Mutating a nanobody against a bacterial GIY-YIG domain-containing protein

The surface this nanobody covers is made of several target strands, the loops beside them, the N-terminus and part of a helix. It mixes aromatic and aliphatic side chains with a few charged ones. The target is a bacterial GIY-YIG domain-containing protein, and the binder is a 118-residue VHH. Every complex described here is a model, and every binding outcome is a prediction drawn from those models, not a measurement.

Target sequence: MNEAILYILYSPLHKAIKIGISDISGRRFASHRTKGWILIKYWHFFERDKARQVESIVLNTLRQRHGHFLDKADMPQNGYTETFDASKITRRALIRMVNKAIKES

Starting nanobody: EVQLVESGGGLVQAGGSLRLSCAASGSTFRLGIGRWYRQAPGKQRELVASINPEGRIYYVDSVKGRFTISRDNAENTLYLQMNSLKPEDTAVYYCWDVFVRRSFKEYWGQGTQVTVSS

Predicted starting complex, target first:
């Protein structure tokens, strides 16, 4: 079993929201938490490839509509290309996108 | 402080049934991804069953159709119903959970012995 968690984070500092994938230990999520990112919601997948499919669908939709929000100077750790302006996309809307992508994949 | 406490283990004859319970203590924590593991003498600990917050379930092939994992979110309790027990199921059974509040932290129960006699 090669499982994964897909997560949504919020940064009060940057007013940004992000989506990402971590292994079951949550190590990648923990790295972002030390930089002030707050967990909004996560989804567990028994198969990592399904988590990647869902993430890809959501990221493609978001990038087409918003582009990424933070650059490397704002977020020196990895993942800045997966960030979005929290004033342009609500937590509820992002959760709905993920749930819809789960149904379609 | 979070503690997982297993109960329901014991000695049973082959073909019998046992129900394991795992109660999570700590008023601020909720069950996340719940699992049962087992470890037979001289063997590595192995996954038995897993249930996620979405309600999706995984079983290892050796227990499919015989074991049922479930959870009660109101009571913060994880269950394993074990039917048609075999001597090969003899092991210490461990509850495992990842609590998701501020971090993904895993917690283990102390283990409960299940012994299946022929």
């Amino acid at each position: 079993m090669n499982e994964a968690i897909l997560y949504i984070l919020y940064s009060p500092l940057h007013k940004a929201i992000k989506i990402g994938i971590s292994d079951i230990s949550g190590r990648r999520f923990a790295s972002h938490r030390t930089k002030g990112w707050i967990l909004i919601k996560y989804w567990h997948f028994f198969e990592r490839d399904k988590a990647r499919q869902v993430e890809s669908i959501v990221l493609n939709t978001l990038r087409q509509r918003h582009g990424h929000f933070l650059d490397k100077a704002d977020m020196p750790q990895n993942g800045y290309t997966e960030t979005f302006d929290a004033s342009k996309i609500t937590r509820r809307a992002l959760i709905r996108m993920v749930n819809k992508a789960i149904k379609e994949s | 402080e979070v503690q997982l406490v297993e109960s329901g283990g014991g000695l049973v004859q082959a073909g019998g049934s046992l129900r394991l319970s795992c109660a999570a203590s700590g008023s601020t924590f909720r069950l996340g991804i719940g699992r049962w593991y087992r470890q037979a003498p001289g063997k590595q600990r192995e996954l038995v069953a897993s249930i996620n917050p979405e309600g999706r379930i995984y079983y290892v092939d050796s227990v499919k159709g015989r074991f049922t994992i479930s959870r009660d979110n109101a009571e913060n309790t994880l269950y394993l119903q074990m039917n048609s027990l075999k001597p090969e199921d003899t092991a210490v059974y461990y509850c495992w959970d990842v609590f998701v509040r501020r971090s993904f932290k895993e917690y283990w129960g102390q283990g409960t012995q299940v012994t299946v006699s022929s």

Residues are numbered sequentially along each chain, not by an antibody numbering scheme. Each candidate is made from the running best and compared with it. Mutations are always in the binder.

Candidate 1. The takeaway for Tyr58 to Pro is that predicted binding deteriorates sharply. In the starting design, this CDR2 tyrosine lies against the target's Met1 and Phe46. With proline, the model cannot place the binder reliably, so there are no new contacts to compare. Proline removes the aromatic ring and also constrains the backbone, and either could account for the loss.

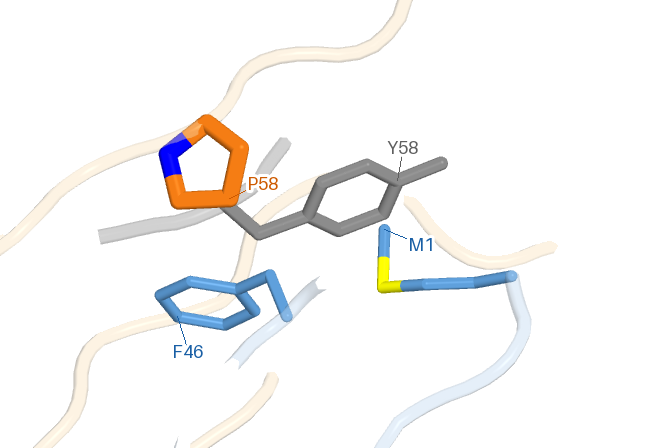
Tyr58 to Pro near target Met1 and Phe46, with the old side chain in gray, the new one in orange and target residues in blue. The close-ups each come from a single predicted structure, whose polar contacts are dashed; the text follows the consensus of the predictions, so the two can differ.

Candidate 2. The sequence containing Arg102 to Gln is predicted to bind about as tightly as the running best. This CDR3 arginine hydrogen-bonds through its backbone to the target's Arg33, but also brings two positive charges close together. Glutamine makes no lasting contact with the target. Relief of the repulsion may offset the lost bond, or neither may matter much. Arg102 stays.

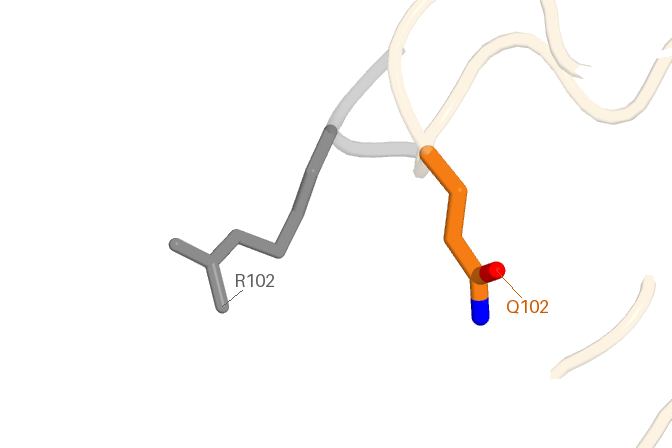
Arg102 to Gln, with the old binder laid onto the new pose and no target residue close enough to draw.

Candidate 3. Set against the running best, Arg35 to Asp falls far short in predicted binding. Arg35, in CDR1, forms a salt bridge with the target's Glu3, and the mutant has no trustworthy bound arrangement. Aspartate would put a negative charge opposite a negative partner, although this candidate alone cannot separate repulsion from the simple loss of arginine.

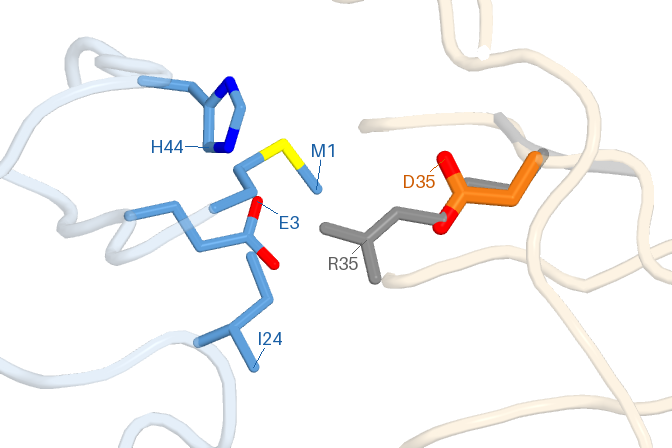
Arg35 to Asp, laid onto the earlier design's pose, with target Met1, Glu3, Ile24 and His44.

Candidate 4. Swapped into the running best, Arg35 to Gly severely impairs predicted binding. Again the model finds no convincing way to dock the binder. Glycine carries no charge, so repulsion is not needed to explain a failure here. Both replacements remove the long, positive side chain that reaches target Glu3, which suggests that the salt bridge is an anchor.

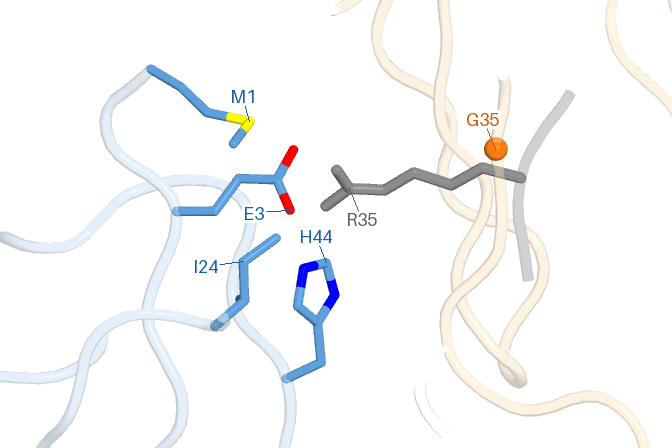
Arg35 to Gly, shown with target Met1, Glu3, Ile24 and His44.

Candidate 5. The Ile57 to Thr mutation helps predicted binding. This CDR2 position only grazes the target's Phe46, both before and after, so the contacts do not explain the gain. Threonine keeps the branched shape of isoleucine while being smaller and more polar, which might suit a position at the edge of the interface. Thr57 is carried forward in the new running best.

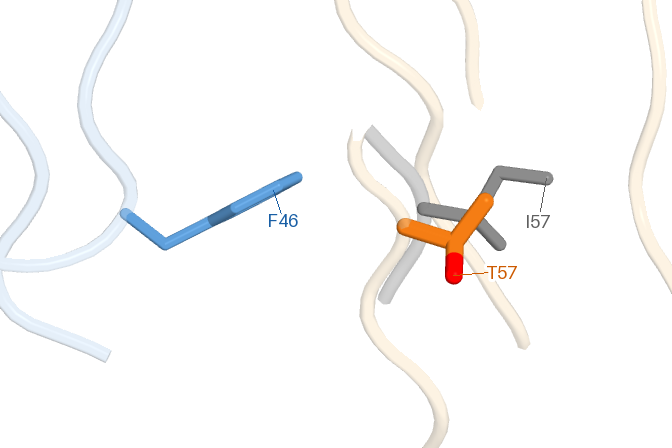
Ile57 to Thr beside target Phe46.

Candidate 6. For Asn52 to Asp together with Val100 to Asn, the takeaway is that predicted binding deteriorates. In CDR2, Asn52 hydrogen-bonds to both the side chain and the backbone of target His44. Aspartate stays against the side chain and keeps that bond but loses the backbone one, plausibly because it lacks asparagine's amide donor. In CDR3, the polar Asn100 gives up valine's contact with target Tyr42.

The neighbors shift too. Binder Arg56 picks up a bond to the His44 backbone and Phe104 reaches target Leu39, while Ser50 leaves target Phe46 and Glu54 leaves target Trp43. Neither mutation can be blamed individually, and both are dropped.

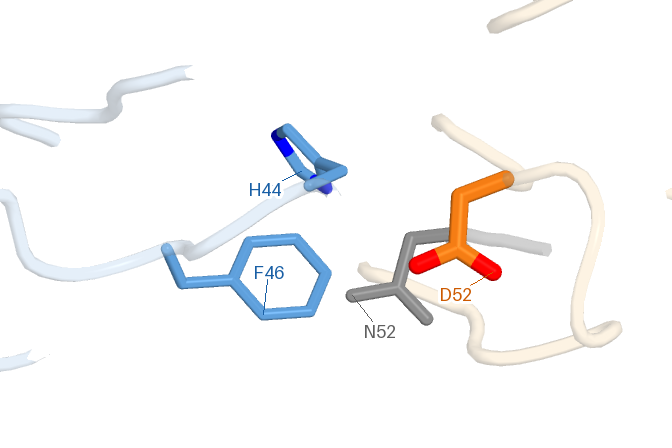
Asn52 to Asp, shown with target His44 and Phe46.

Candidate 7. The sequence containing Phe104 to Trp binds with essentially unchanged tightness in the prediction. In the running best, this CDR3 ring nestles against target Ile5, Gly26 and Phe29. Tryptophan keeps those neighbors, adds Ile24 and Tyr42, and hydrogen-bonds to the Ile24 backbone. The patch seems to have room for a larger aromatic, but the extra contacts bring no clear benefit, so Phe104 stays.

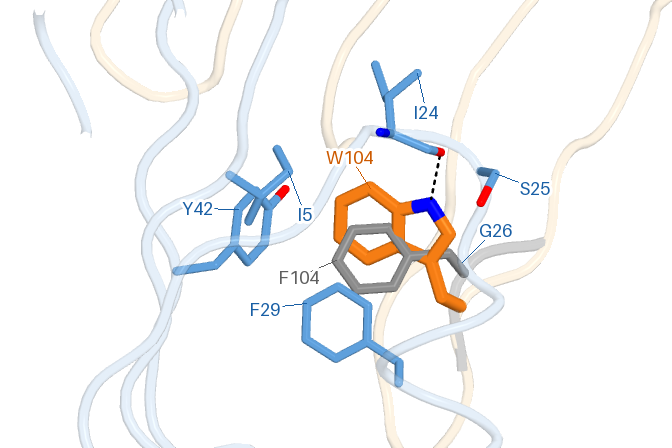
Phe104 to Trp among target Ile5, Ile24, Ser25, Gly26, Phe29 and Tyr42.

Candidate 8. Glu54 to Thr combined with Tyr58 to Ile underperforms the running best in predicted binding. Thr54 loses the contact that glutamate makes with target Trp43, while Ile58 still touches Met1 and Phe46. Nearby, binder Asn52 gains contact with Phe46 but loses its bond to the His44 backbone, and Arg56 comes off Phe46. A branched side chain may fit less well at position 58 than a flat ring, though the pair does not isolate that effect.

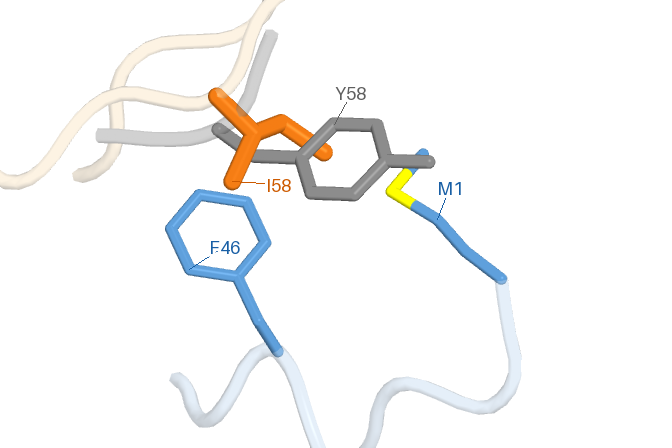
Tyr58 to Ile beside target Met1 and Phe46.

Candidate 9. Introduced into the running best, Glu54 to Ser does not appreciably alter predicted binding. Serine also lets go of target Trp43, and binder Asn52 again gains contact with Phe46. The Trp43 contact therefore looks dispensable. That casts some suspicion on Ile58 in the previous candidate, with the caveat that serine and threonine are not interchangeable. Glu54 is retained.

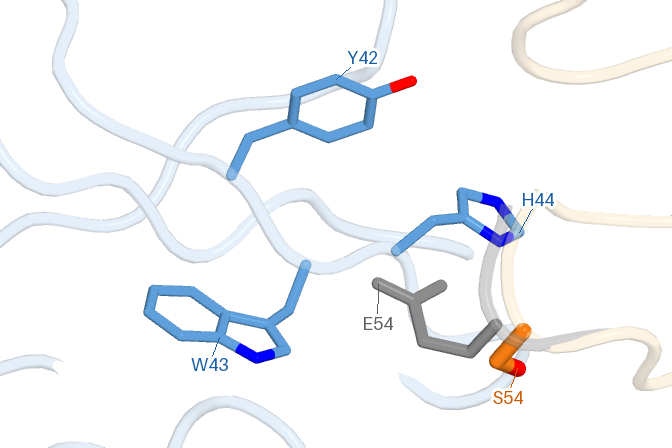
Glu54 to Ser near target Tyr42, Trp43 and His44.

Candidate 10. The combination of Pro53 to Ile and Phe104 to Leu badly hurts predicted binding. Before the change, Pro53 rests on target Tyr42 and Phe104 sits against Ile5, Gly26 and Phe29. Afterward, no reliable complex emerges. Losing proline could loosen the CDR2 turn, and leucine offers a smaller, nonaromatic surface in CDR3. Either or both could be responsible.

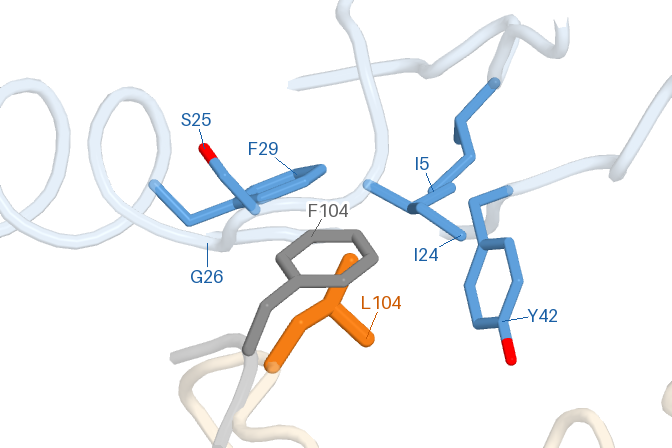
Phe104 to Leu among target Ile5, Ile24, Ser25, Gly26, Phe29 and Tyr42.

Candidate 11. With Gly32 to Gln and Arg56 to Gly, the takeaway is that predicted binding improves. In CDR1, Gly32 only brushes target Tyr42, whereas glutamine has the reach and the polar tip to hydrogen-bond with it. In CDR2, Gly56 keeps just a trace of arginine's contact with target Phe46. Binder Asn52 now touches Phe46, and framework residue Leu47 meets target Met1.

The new hydrogen bond is an appealing explanation, but glycine could also ease the CDR2 turn, and neither mutation is tested alone. Both go into the running best.

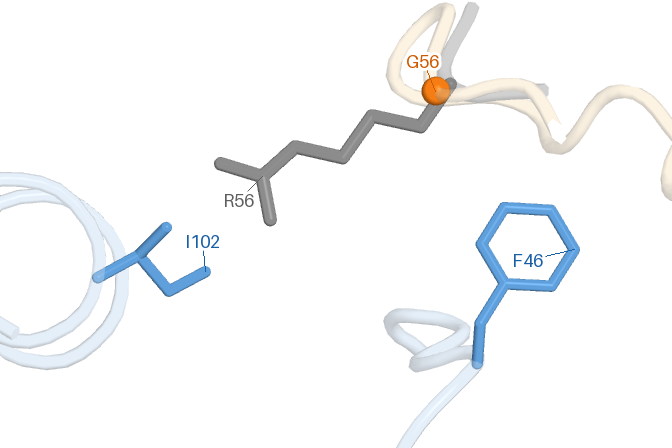
Arg56 to Gly, shown with target Phe46 and Ile102.

Candidate 12. The sequence containing Val100 to Ile is expected to bind about as well as the running best. Both side chains lean on target Tyr42, although binder Pro53 loses its own contact with that ring in the mutant. Position 100 appears to accept either branched hydrophobic residue, with nothing gained from the extra carbon. Val100 stays.

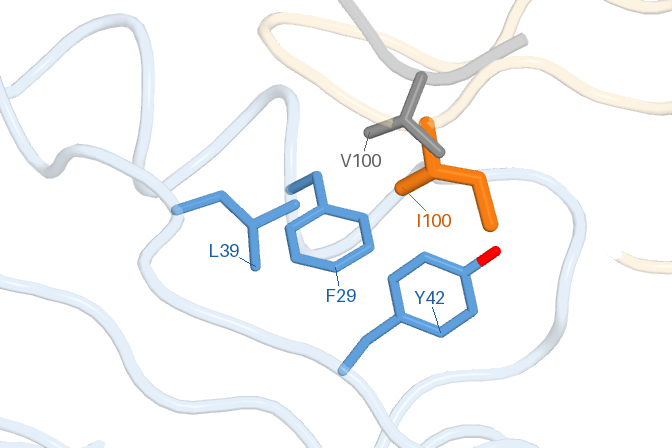
Val100 to Ile near target Phe29, Leu39 and Tyr42.

Candidate 13. Compared with the running best, Ile33 to Thr plus Pro53 to Leu fares far worse in predicted binding. Ile33, in CDR1, lies against target Ile24 and His44, and Pro53 against Tyr42. The double mutant cannot be positioned with any confidence. Threonine puts a hydroxyl into a largely nonpolar contact, and leucine removes proline's backbone constraint. Both candidates that replace Pro53 fare very poorly, but each carries another mutation, so the case for proline is only suggestive.

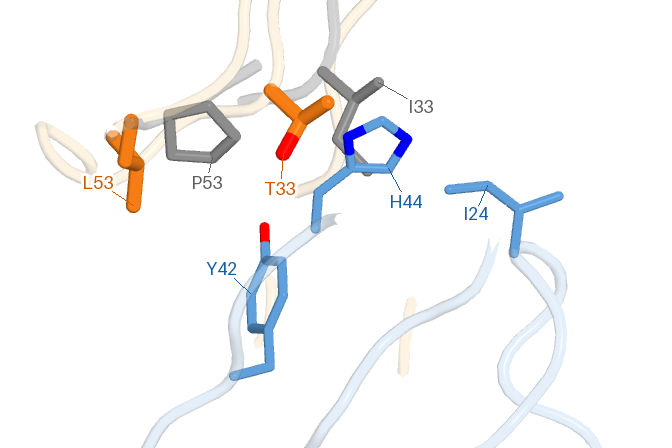
Ile33 to Thr and Pro53 to Leu, shown with target Ile24, Tyr42 and His44.

Candidate 14. Placed in the running best, Ser103 to Arg leaves predicted binding about where it is. This CDR3 serine skims target Phe29 and Ala30, and arginine similarly skims Phe29 and Arg33. Neither engages the helix closely, which may be why an added positive charge is tolerated near Arg33. Ser103 is kept.

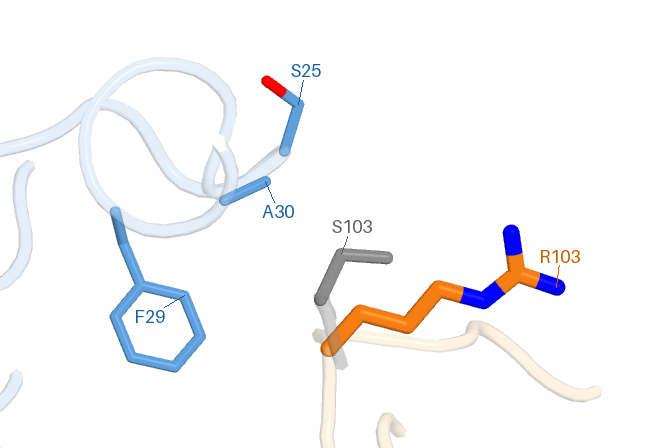
Ser103 to Arg near target Ser25, Phe29 and Ala30.

Candidate 15. The Tyr58 to Phe mutation is neutral for predicted binding. Phenylalanine holds the same contacts with target Met1 and Phe46, so the hydroxyl seems unnecessary. Taken with the earlier proline and isoleucine candidates, this points to the aromatic ring as the useful feature. The running best keeps tyrosine.

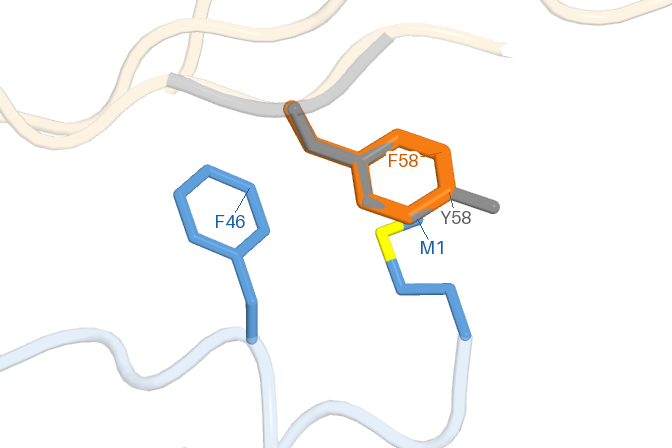
Tyr58 to Phe beside target Met1 and Phe46.

Candidate 16. The takeaway for Gln32 to Trp is a steep decline in predicted binding. Tryptophan trades the hydrogen bond to target Tyr42 for nonpolar contact with Tyr42 and Ile5. Meanwhile, CDR2 loses its grip: Asn52 no longer bonds to the target's His44 backbone, Pro53 leaves Tyr42, and Glu54 leaves Trp43. The bulky ring probably wedges that loop away from the strand. Gln32 stays.

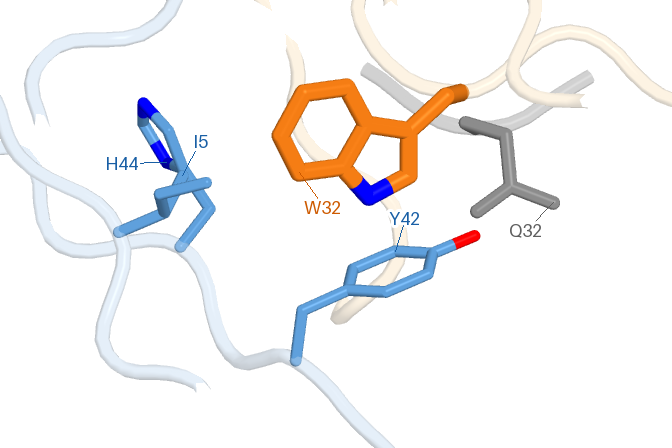
Gln32 to Trp among target Ile5, Tyr42 and His44.

Candidate 17. The sequence containing Val98 to Leu is predicted to bind more tightly. Valine at this CDR3 position makes no consistent target contact, while the longer leucine reaches target Ile24. Binder Ile33 also gains contact with Ile5 and Tyr42, and Phe104 with Ser22, although Leu47 slips off Met1. Leucine likely fills a hydrophobic gap and lets its neighbors settle closer. It is carried forward.

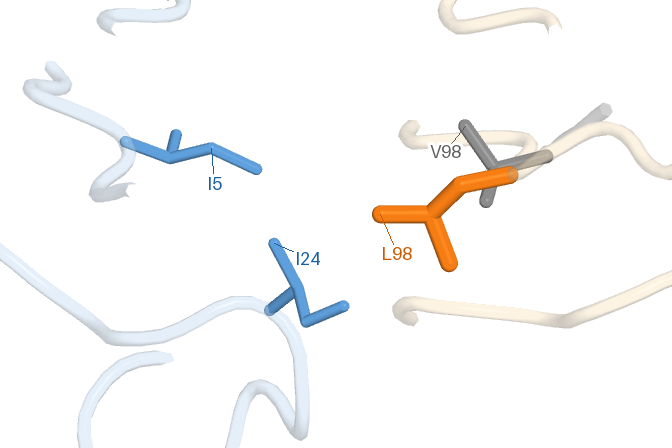
Val98 to Leu near target Ile5 and Ile24.

That makes candidate 17 the best design overall. It carries Gly32 to Gln, Arg56 to Gly, Ile57 to Thr and Val98 to Leu. Its predicted binding is far better than that of the starting nanobody, and its interface is modeled with confidence.

Final nanobody: EVQLVESGGGLVQAGGSLRLSCAASGSTFRLQIGRWYRQAPGKQRELVASINPEGGTYYVDSVKGRFTISRDNAENTLYLQMNSLKPEDTAVYYCWDLFVRRSFKEYWGQGTQVTVSS

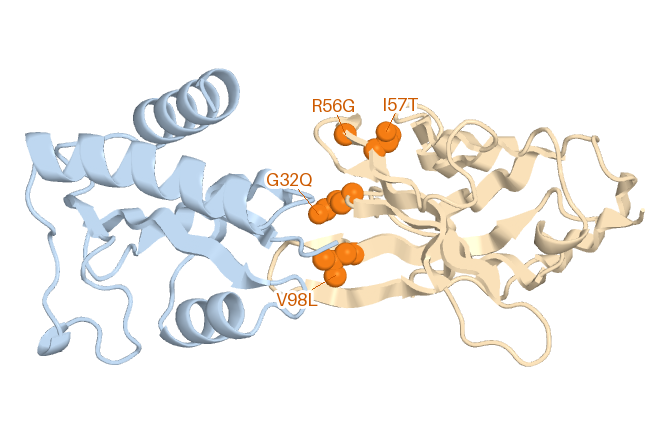
The whole final complex, with the target in pale blue, the binder in pale orange and side chains that differ from the start as orange spheres.

So what does this target want from a binder? The predictions favor a long, positive side chain at binder position 35, where arginine pairs with target Glu3. They also favor nonpolar coverage of the target's Ile5, Ile24, Phe29 and Tyr42, supplied by Ile33, Leu98, valine or isoleucine at 100, and phenylalanine or tryptophan at 104. An aromatic at 58, either tyrosine or phenylalanine, suits target Met1 and Phe46.

Along the target strand from Tyr42 to His44, the models favor a slender polar residue at binder position 32 and an undisturbed CDR2, with Asn52 bonding to His44 and Pro53 beside Tyr42. Threonine at 57 is preferred to isoleucine for reasons the contacts do not reveal, and positions 54, 102 and 103 each tolerate a substitution. The support for Gln32 over glycine, and for Ile33, Asn52, Pro53 and Gly56, comes from paired mutations and is less certain.

The predictions argue against giving up Arg35, putting proline at 58 or crowding position 32 with a large ring. Extra bulk looks useful where it fills a gap, as Leu98 appears to do, and costly where it displaces contacts the binder already makes.